User: What surface of the target, a DUF4250 domain-containing protein from Eubacteriales, does this antibody Fv cover?

Target: MIQRRFIMYQNIPNDPVMLLSFVNTQLRDYFTTLDLFCENFNVDRSELEEKLKSIDYEYNAATNQFV

Starting Fv: VH: QVQLQESGPGLVKPSETLSLTCTVSGGSSDIRGLIWGWIRQPPGKGLEWIGSIQYPIGTVYNPSLKSRVTISVDTSKNQFSLKMNSMTAADTAVYYCARIQQYQEGWGSDNVSLMFAYWGQGTLVTVSS VL: QSALTQPPSVSGAPGQRVAISCTGSSALIGAGNYVHWYQQLPRTAPKLLIYGNTKRASGVPDRFSGSQSGTSASLVITGLQPEDEADYFCQSFDQSTDLSVFGTGTKVTVL

This is the structural model for those sequences.
């Protein structure tokens, strides 16, 4: 059984609620900043923030989470 | 903008171990969490992927080289390294380090790829016969 | 183990169109697999040229285009310029094995 080691190449959800859960999990477990997450996934940070703002979540750098 | 620079000896004796280091500088990139790779190119030949690392998550090696290759990270120096044992003349090549990025087409894509987004200048390693 | 096969060389006169093929197994090219292309100018490191089958990297002129159909991908250069004389490599990532695979490479000669 091959164990996958590059968990970071998982699909990024389109639905904002699912996206929130995915991003916060990745920030908790693997990425110390939002910029590192965006760089690894080749994602525009402004676009990500706009999608989560649409459900009233904003990035808090002190906790490294969208709250 | 991130910059990558390979360093190490340009000449290695047969049967000995190659040790190369890639120093990551520029921008605000932390080496942790990102994906880094080593690629080589024998003179006049094509590109061969050696292996990739995503610290601290894991490492993947080319199966043809796996038995003699180790890739590691030194986060305090913002560096990652390649060790290759039992060098022979066939291992003479330009060695490149690279930063790898994930690709998927848009949000919610079912499929993901990896691409070599930024490359170092390369360093020639000659194995003397 | 898996291979991506390219023609060893192609050539064209300035202003002409050249095409470079990249063929492989369905694990490397096909539904859900993306092909990336690199340009390597003489005595320099490769640089990312095309990614995700069709997207141009920053600063790449629109005379470069990529496509994918079946188990084949293609890089096309229109309006061929002398500075396009280089080696071109395709590359894919096999999600089932986590292996990265480069094509055999194609030398483009401008006549």
């Amino acid at each position: 059984m091959i164990q996958r080691r590059f968990i970071m190449y998982q699909n990024i959800p389109n639905d904002p609620v699912m996206l929130l859960s995915f991003v916060n999990t990745q920030l908790r477990d693997y990425f110390t900043t939002l910029d590192l997450f965006c760089e690894n996934f080749n994602v525009d940070r402004s676009e990500l923030e706009e999608k989560l703002k649409s459900i009233d979540y904003e990035y808090n750098a002190a906790t490294n989470q969208f709250v | 903008q991130v910059q990558l620079q390979e360093s190490g000896p340009g000449l290695v004796k047969p049967s000995e171990t190659l040790s190369l280091t890639c120093t990551v500088s520029g921008g605000s990139s932390d080496i942790r969490g990102l994906i880094w790779g080593w690629i080589r190119q024998p003179p006049g030949k094509g590109l061969e992927w050696i292996g990739s690392i995503q610290y601290p998550i894991g490492t993947v090696y080319n199966p043809s080289l796996k038995s003699r290759v180790t890739i590691s990270v030194d986060t305090s120096k913002n560096q990652f390294s390649l060790k290759m044992n039992s060098m022979t003349a066939a291992d003479t090549a330009v060695y490149y380090c690279a930063r790898i990025q994930q690709y998927q087409e848009g949000w919610g894509s079912d499929n993901v790829s990896l691409m070599f987004a930024y490359w170092g200048q390369g360093t020639l390693v000659t194995v003397s016969s | 183990q898996s291979a991506l096969t390219q023609p060893p060389s192609v050539s064209g006169a300035p202003g002409q169109r050249v095409a470079i093929s990249c063929t492989g197994s369905s694990a490397l090219i096909g539904a859900g697999n993306y092909v990336h292309w690199y340009q390597q100018l003489p005595r320099t490191a490769p640089k990312l040229l095309i990614y995700g089958n069709t997207k141009r990297a920053s600063g790449v002129p629109d005379r470069f285009s990529g496509s994918q159909s079946g188990t084949s991908a293609s890089l096309v250069i229109t309006g061929l310029q002398p500075e396009d004389e280089a080696d071109y490599f395709c590359q894919s990532f096999d999600q089932s094995t986590d292996l990265s695979v480069f094509g055999t490479g194609t030398k483009v000669t401008v006549l």

Expert: It covers an extended loop near the target's N-terminus, around F6 to N14, and a neighboring patch of helices and loops that includes Y30, E39 to V43, and E47 to K51. All structures and binding effects here are computed predictions rather than measurements.

Numbering is sequential along each chain. HC and LC mark the antibody's heavy and light chains; in contacts, unmarked residues are the target's. Each design is built on, and compared with, the best so far: the incumbent.

User: What does HC Q101N+W107F do in CDR-H3?

Expert: It is predicted to strengthen binding and becomes the incumbent. HC F107 keeps tryptophan's contacts with I12, N14, L19, V43, E47, L48 and K51, losing the hydrogen bond to E47, so nonpolar packing seems sufficient here. HC N101 remains peripheral, while HC Y118 gains a hydrogen bond to E39. Neither mutation can be credited alone.

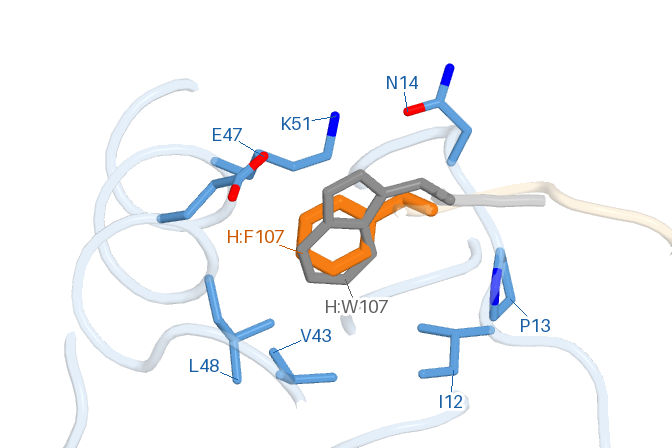
HC W107F, old side chain gray and new orange, with target residues including I12, V43, E47 and K51 in blue. Throughout, dashed lines are the polar contacts of just the one model drawn; the discussion ignores those that don't recur across predictions.

User: And HC I100L+N101Q, in the same loop?

Expert: Predicted binding is essentially unchanged, so the incumbent stays. HC position 100 only grazes N40 either way. The longer HC Q101 reaches E39 and hydrogen-bonds to its backbone, without evident benefit.

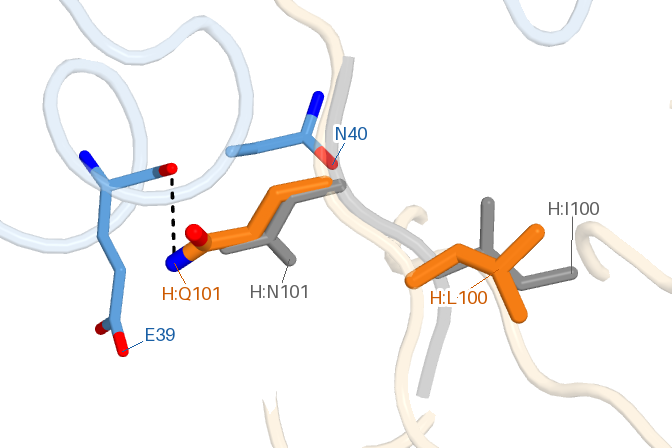
HC I100L+N101Q beside target E39 and N40.

User: What about LC D98Q in CDR-L3?

Expert: This is predicted to stabilize the complex, and it is carried forward. Aspartate hydrogen-bonds to Y9; glutamine instead bonds to the backbone of F6 and M8 and lies against I7. A neutral amide can both donate and accept hydrogen bonds, which probably suits this exposed backbone.

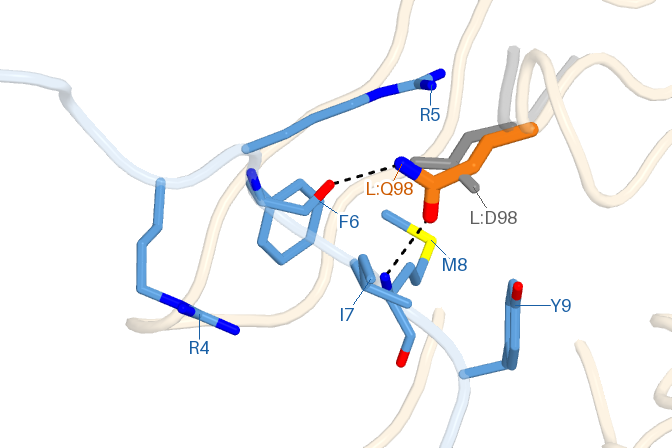
LC D98Q along target R4 to Y9.

User: How does HC P56W+I100L fare?

Expert: It is predicted to strengthen binding greatly and becomes the incumbent. In CDR-H2, proline hardly reaches Y30, whereas HC W56 hydrogen-bonds to it. CDR-H1 also engages, with HC S29 against F31 and HC D30 bonding backbone to backbone with Y30. HC L100 remains marginal, making tryptophan the likelier contributor, though no design isolates it.

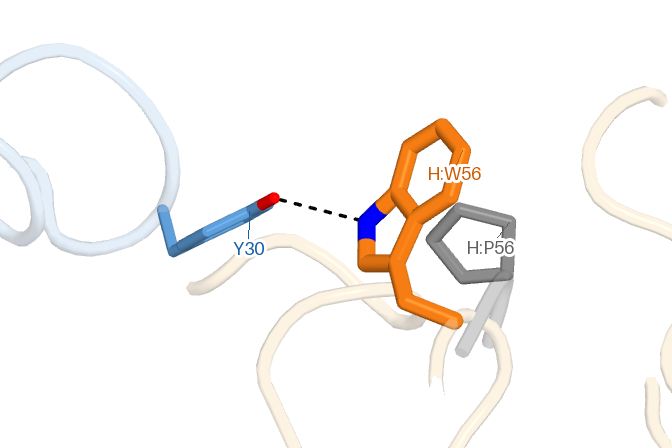
HC P56W beside target Y30.

User: What happens with HC I53W in CDR-H2?

Expert: It leaves predicted stability about level and is not kept. Like isoleucine, tryptophan only brushes M8, so the extra bulk apparently finds little target surface to bury.

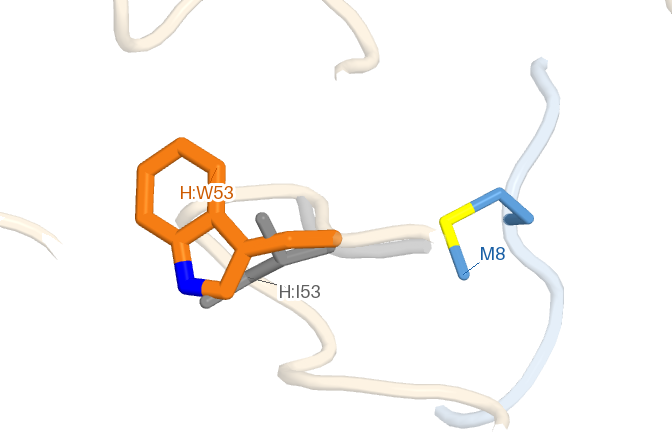
HC I53W near target M8.

User: And HC G33R+Y118K?

Expert: The pair is predicted to destabilize the complex severely. In CDR-H1, arginine rests against Y30, which glycine hardly touches, but the HC W56 bond to Y30 disappears. In CDR-H3, lysine loses tyrosine's packing and hydrogen bond with E39, despite its complementary charge. Either disruption could be responsible.

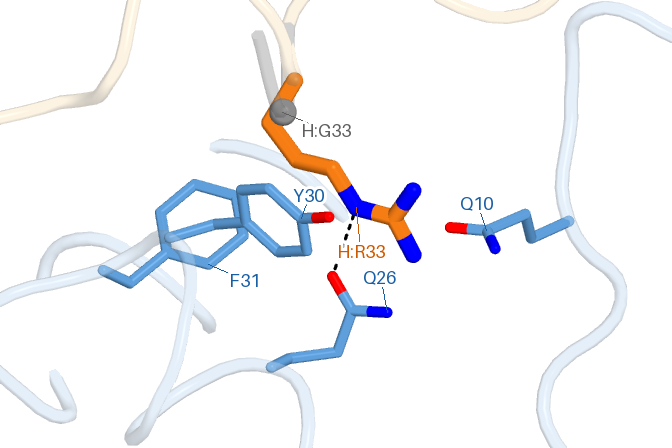
HC G33R with target Q10, Q26, Y30 and F31.

User: What does LC Q98R do?

Expert: Binding is predicted to weaken. Arginine lies against Y9, giving up glutamine's I7 contact and backbone bonds to F6 and M8. HC I35 and HC I57 also trade M8 for Y9, suggesting that the target loop sits differently without the amide.

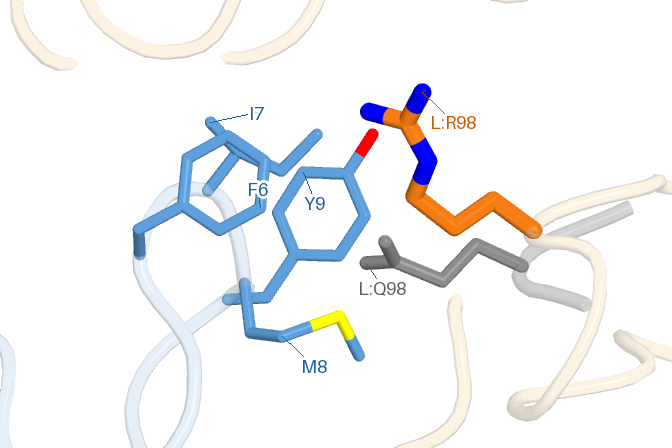
LC Q98R alongside target F6 to Y9.

User: How about HC L100P in CDR-H3?

Expert: It is predicted to destabilize the complex. Both residues merely skim N40, so direct contacts explain little. Proline restricts the backbone and lacks an amide hydrogen, which may account for HC Q102 losing its backbone bond to N42.

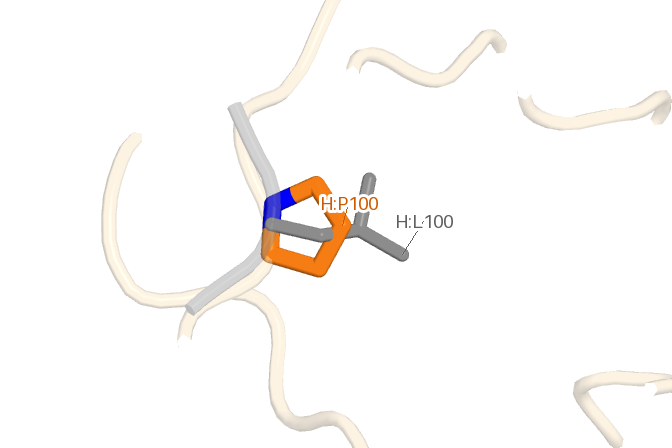
HC L100P, with no target residue close enough to be drawn.

User: And HC V112F+L114I, further along that loop?

Expert: A large weakening of binding is predicted. HC F112 keeps valine's contact with Y9, and HC I114 meets Y9 more closely than leucine does. Yet CDR-H1 loses contacts with Y30, F31 and T32. Crowding around Y9 may shift the antibody, although the local contacts do not establish that.

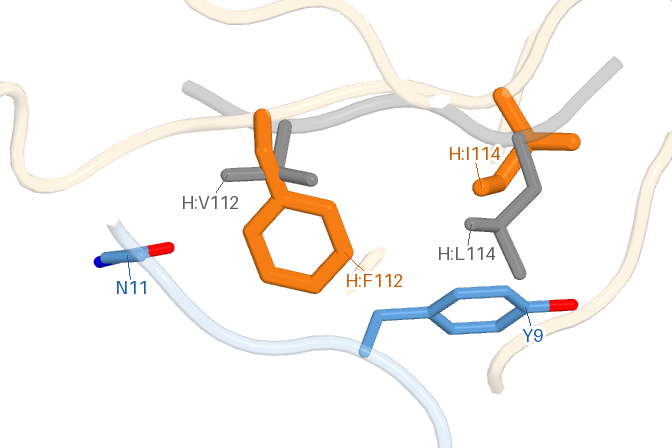
HC V112F+L114I with target Y9 and N11.

User: What comes of LC Q98K?

Expert: Lysine is predicted to weaken binding. Like arginine, it contacts Y9 in place of glutamine's hold on F6 to M8, and LC Q95 loses its hydrogen bond to Y9. A long cationic side chain seems a poor substitute for the amide.

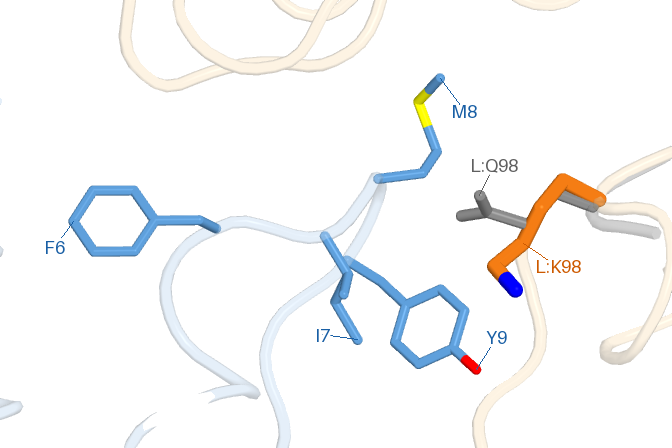
LC Q98K beside target F6 to Y9.

User: And HC Q54Y in CDR-H2?

Expert: No appreciable change in binding is predicted, and the incumbent stands. Tyrosine presses against M8, which glutamine scarcely reaches, but HC I57 loses I7 and M8. The gain and loss may cancel.

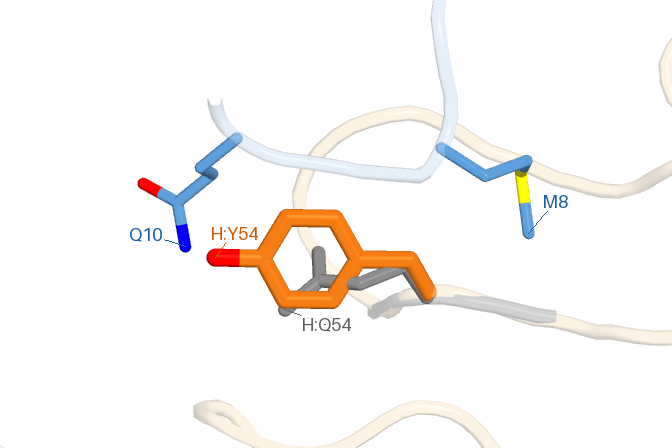
HC Q54Y with target M8 and Q10.

User: What about HC N101L with LC Q98D?

Expert: Together they are predicted to destabilize the complex. Leucine keeps the N40 contact but cannot reproduce asparagine's hydrogen bond to the E39 backbone. Aspartate forms a salt bridge with R5 and still engages I7 and M8, but loses the F6 backbone bond. This fits the earlier preference for glutamine, though leucine may contribute.

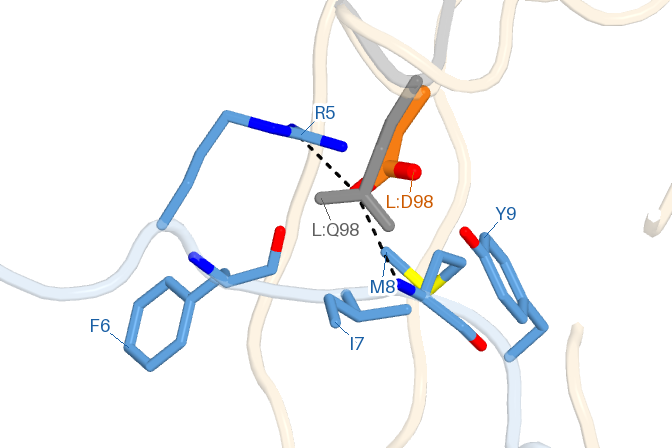
LC Q98D along target R5 to Y9.

User: How does HC G108E+S109D in CDR-H3 turn out?

Expert: The prediction is weaker binding. Glycine's backbone hydrogen bond with I12 disappears, and glutamate only grazes N14. Serine sits loosely by N11 and I12, while aspartate makes no lasting contact. Lost glycine flexibility or repulsion between adjacent acids could distort the loop.

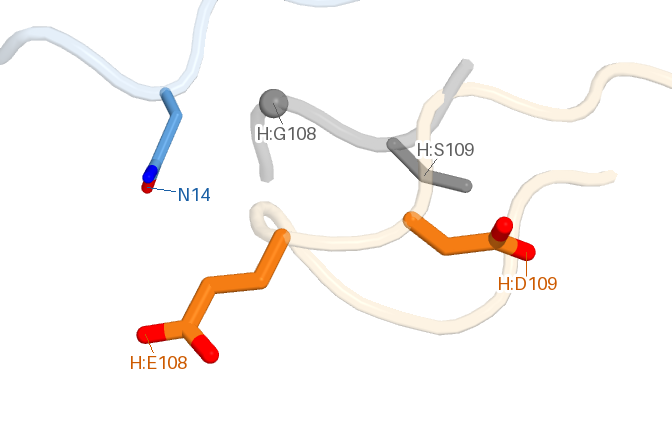
HC G108E+S109D near target N14, with the old binder laid onto the new pose.

User: And HC I35F+Y118E?

Expert: This combination is predicted to destabilize the complex. In CDR-H1, phenylalanine extends isoleucine's M8 contact to Y9. HC E118, however, loses tyrosine's hold on E39, plausibly through charge repulsion. Lysine also loses that hold, so charge alone seems an incomplete explanation, and neither replacement appears on its own.

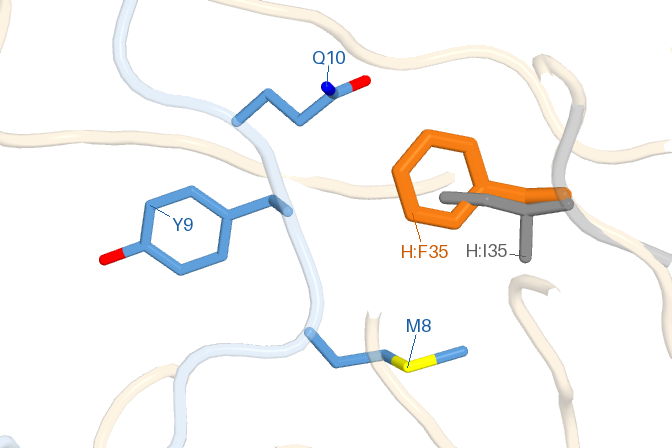
HC I35F with target M8, Y9 and Q10.

User: What does HC F107L do?

Expert: Predicted binding holds roughly steady, so phenylalanine stays. Leucine retains L19, V43, E47 and K51 while losing I12, N14 and L48. The pocket apparently accepts a smaller hydrophobic side chain without an aromatic ring.

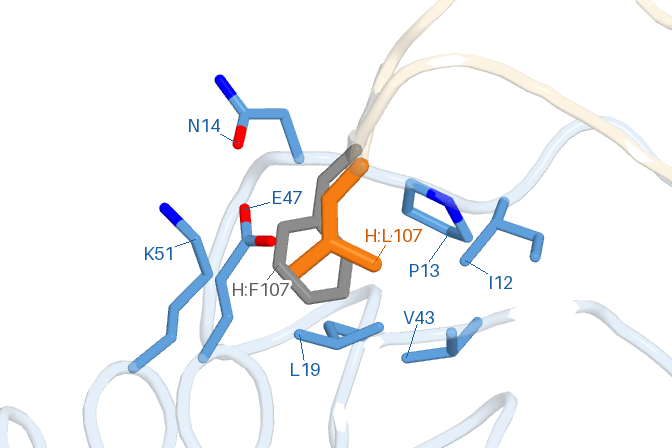
HC F107L among target residues including L19, V43, E47 and K51.

User: And HC S52V+I57R in CDR-H2?

Expert: The complex is predicted to be about as stable, leaving the incumbent in place. Valine contacts M8 as serine does. Arginine keeps M8 but exchanges isoleucine's packing against F6 and I7 for hydrogen bonds to Q10 and the I7 backbone, perhaps an even trade.

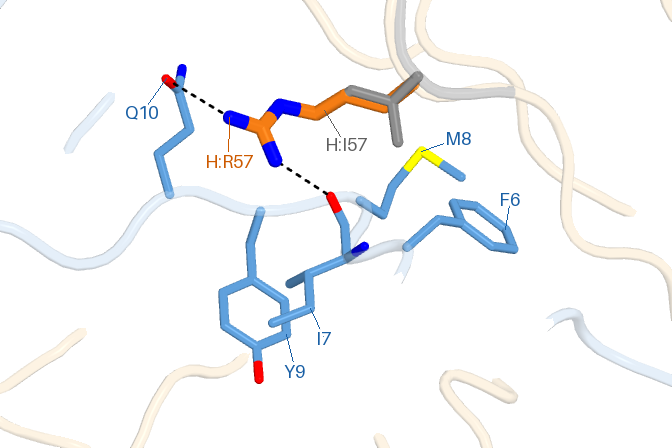
HC I57R along target F6 to Q10.

User: What about HC G108L with LC T97S?

Expert: They are predicted to weaken binding. Leucine contacts N14 but forfeits glycine's backbone bond with I12, and HC Q104 loses its bond to the F41 backbone. In CDR-L3, serine loses threonine's faint contact with R5. The CDR-H3 losses echo the glutamate design, suggesting that glycine matters, though both designs carry another mutation.

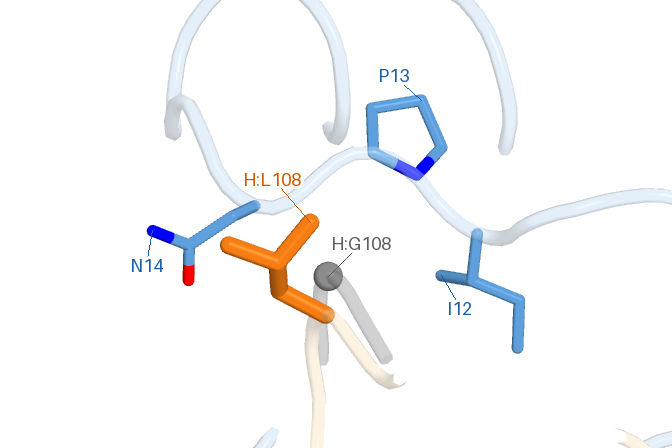
HC G108L beside target I12, P13 and N14.

User: And HC S52G+I53Y?

Expert: Destabilization of the complex is predicted. Glycine gives up most of serine's contact with M8, while tyrosine, like isoleucine, stays at its fringe. Since tryptophan is tolerated at HC position 53, removing the serine side chain is the likelier cause, but this remains an inference.

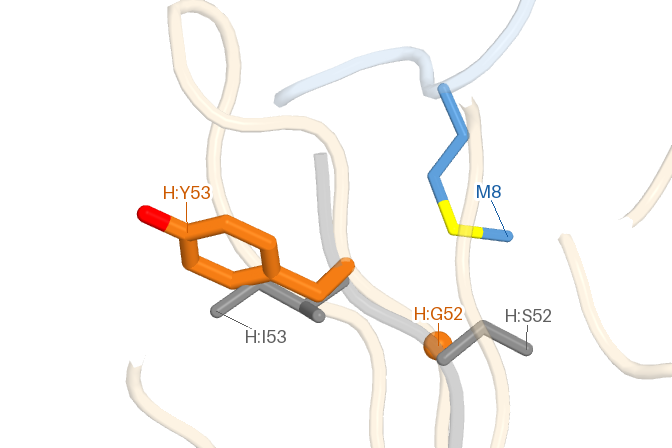
HC S52G+I53Y near target M8.

User: Which design is best overall?

Expert: It carries HC P56W+I100L+Q101N+W107F and LC D98Q. It is predicted to bind far more strongly than the starting Fv, with a confidently modelled interface.

Final Fv: VH: QVQLQESGPGLVKPSETLSLTCTVSGGSSDIRGLIWGWIRQPPGKGLEWIGSIQYWIGTVYNPSLKSRVTISVDTSKNQFSLKMNSMTAADTAVYYCARLNQYQEGFGSDNVSLMFAYWGQGTLVTVSS VL: QSALTQPPSVSGAPGQRVAISCTGSSALIGAGNYVHWYQQLPRTAPKLLIYGNTKRASGVPDRFSGSQSGTSASLVITGLQPEDEADYFCQSFDQSTQLSVFGTGTKVTVL

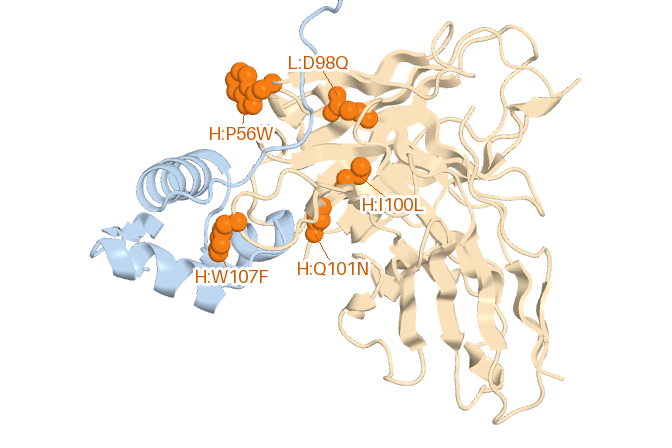
The whole final complex, target pale blue and binder pale orange, with side chains that differ from the start as orange spheres.

User: What does this target want from a binder?

Expert: The predictions favor hydrogen bonds to its exposed backbone, supported by hydrophobic packing. Along F6 to Y9, they favor a neutral amide at LC position 98, a small side chain at HC position 52, and nonpolar contacts from HC I35, HC V60 and HC V112. The pocket around L19 and V43 suits a hydrophobic residue at HC position 107, either phenylalanine or leucine, with HC G108 bonding to the I12 backbone beside it.

Around E39 to N42, the favored design uses the amides of HC N101, HC Q102 and HC Q104, a salt bridge from HC R99, and HC Y118. At Y30 and F31, it uses HC W56 and CDR-H1.

The predictions argue against charge at LC position 98 and proline at HC position 100. Less certainly, because the mutations come in pairs, they disfavor replacing HC G108 or HC Y118, placing arginine at HC position 33, and adding bulk beside Y9.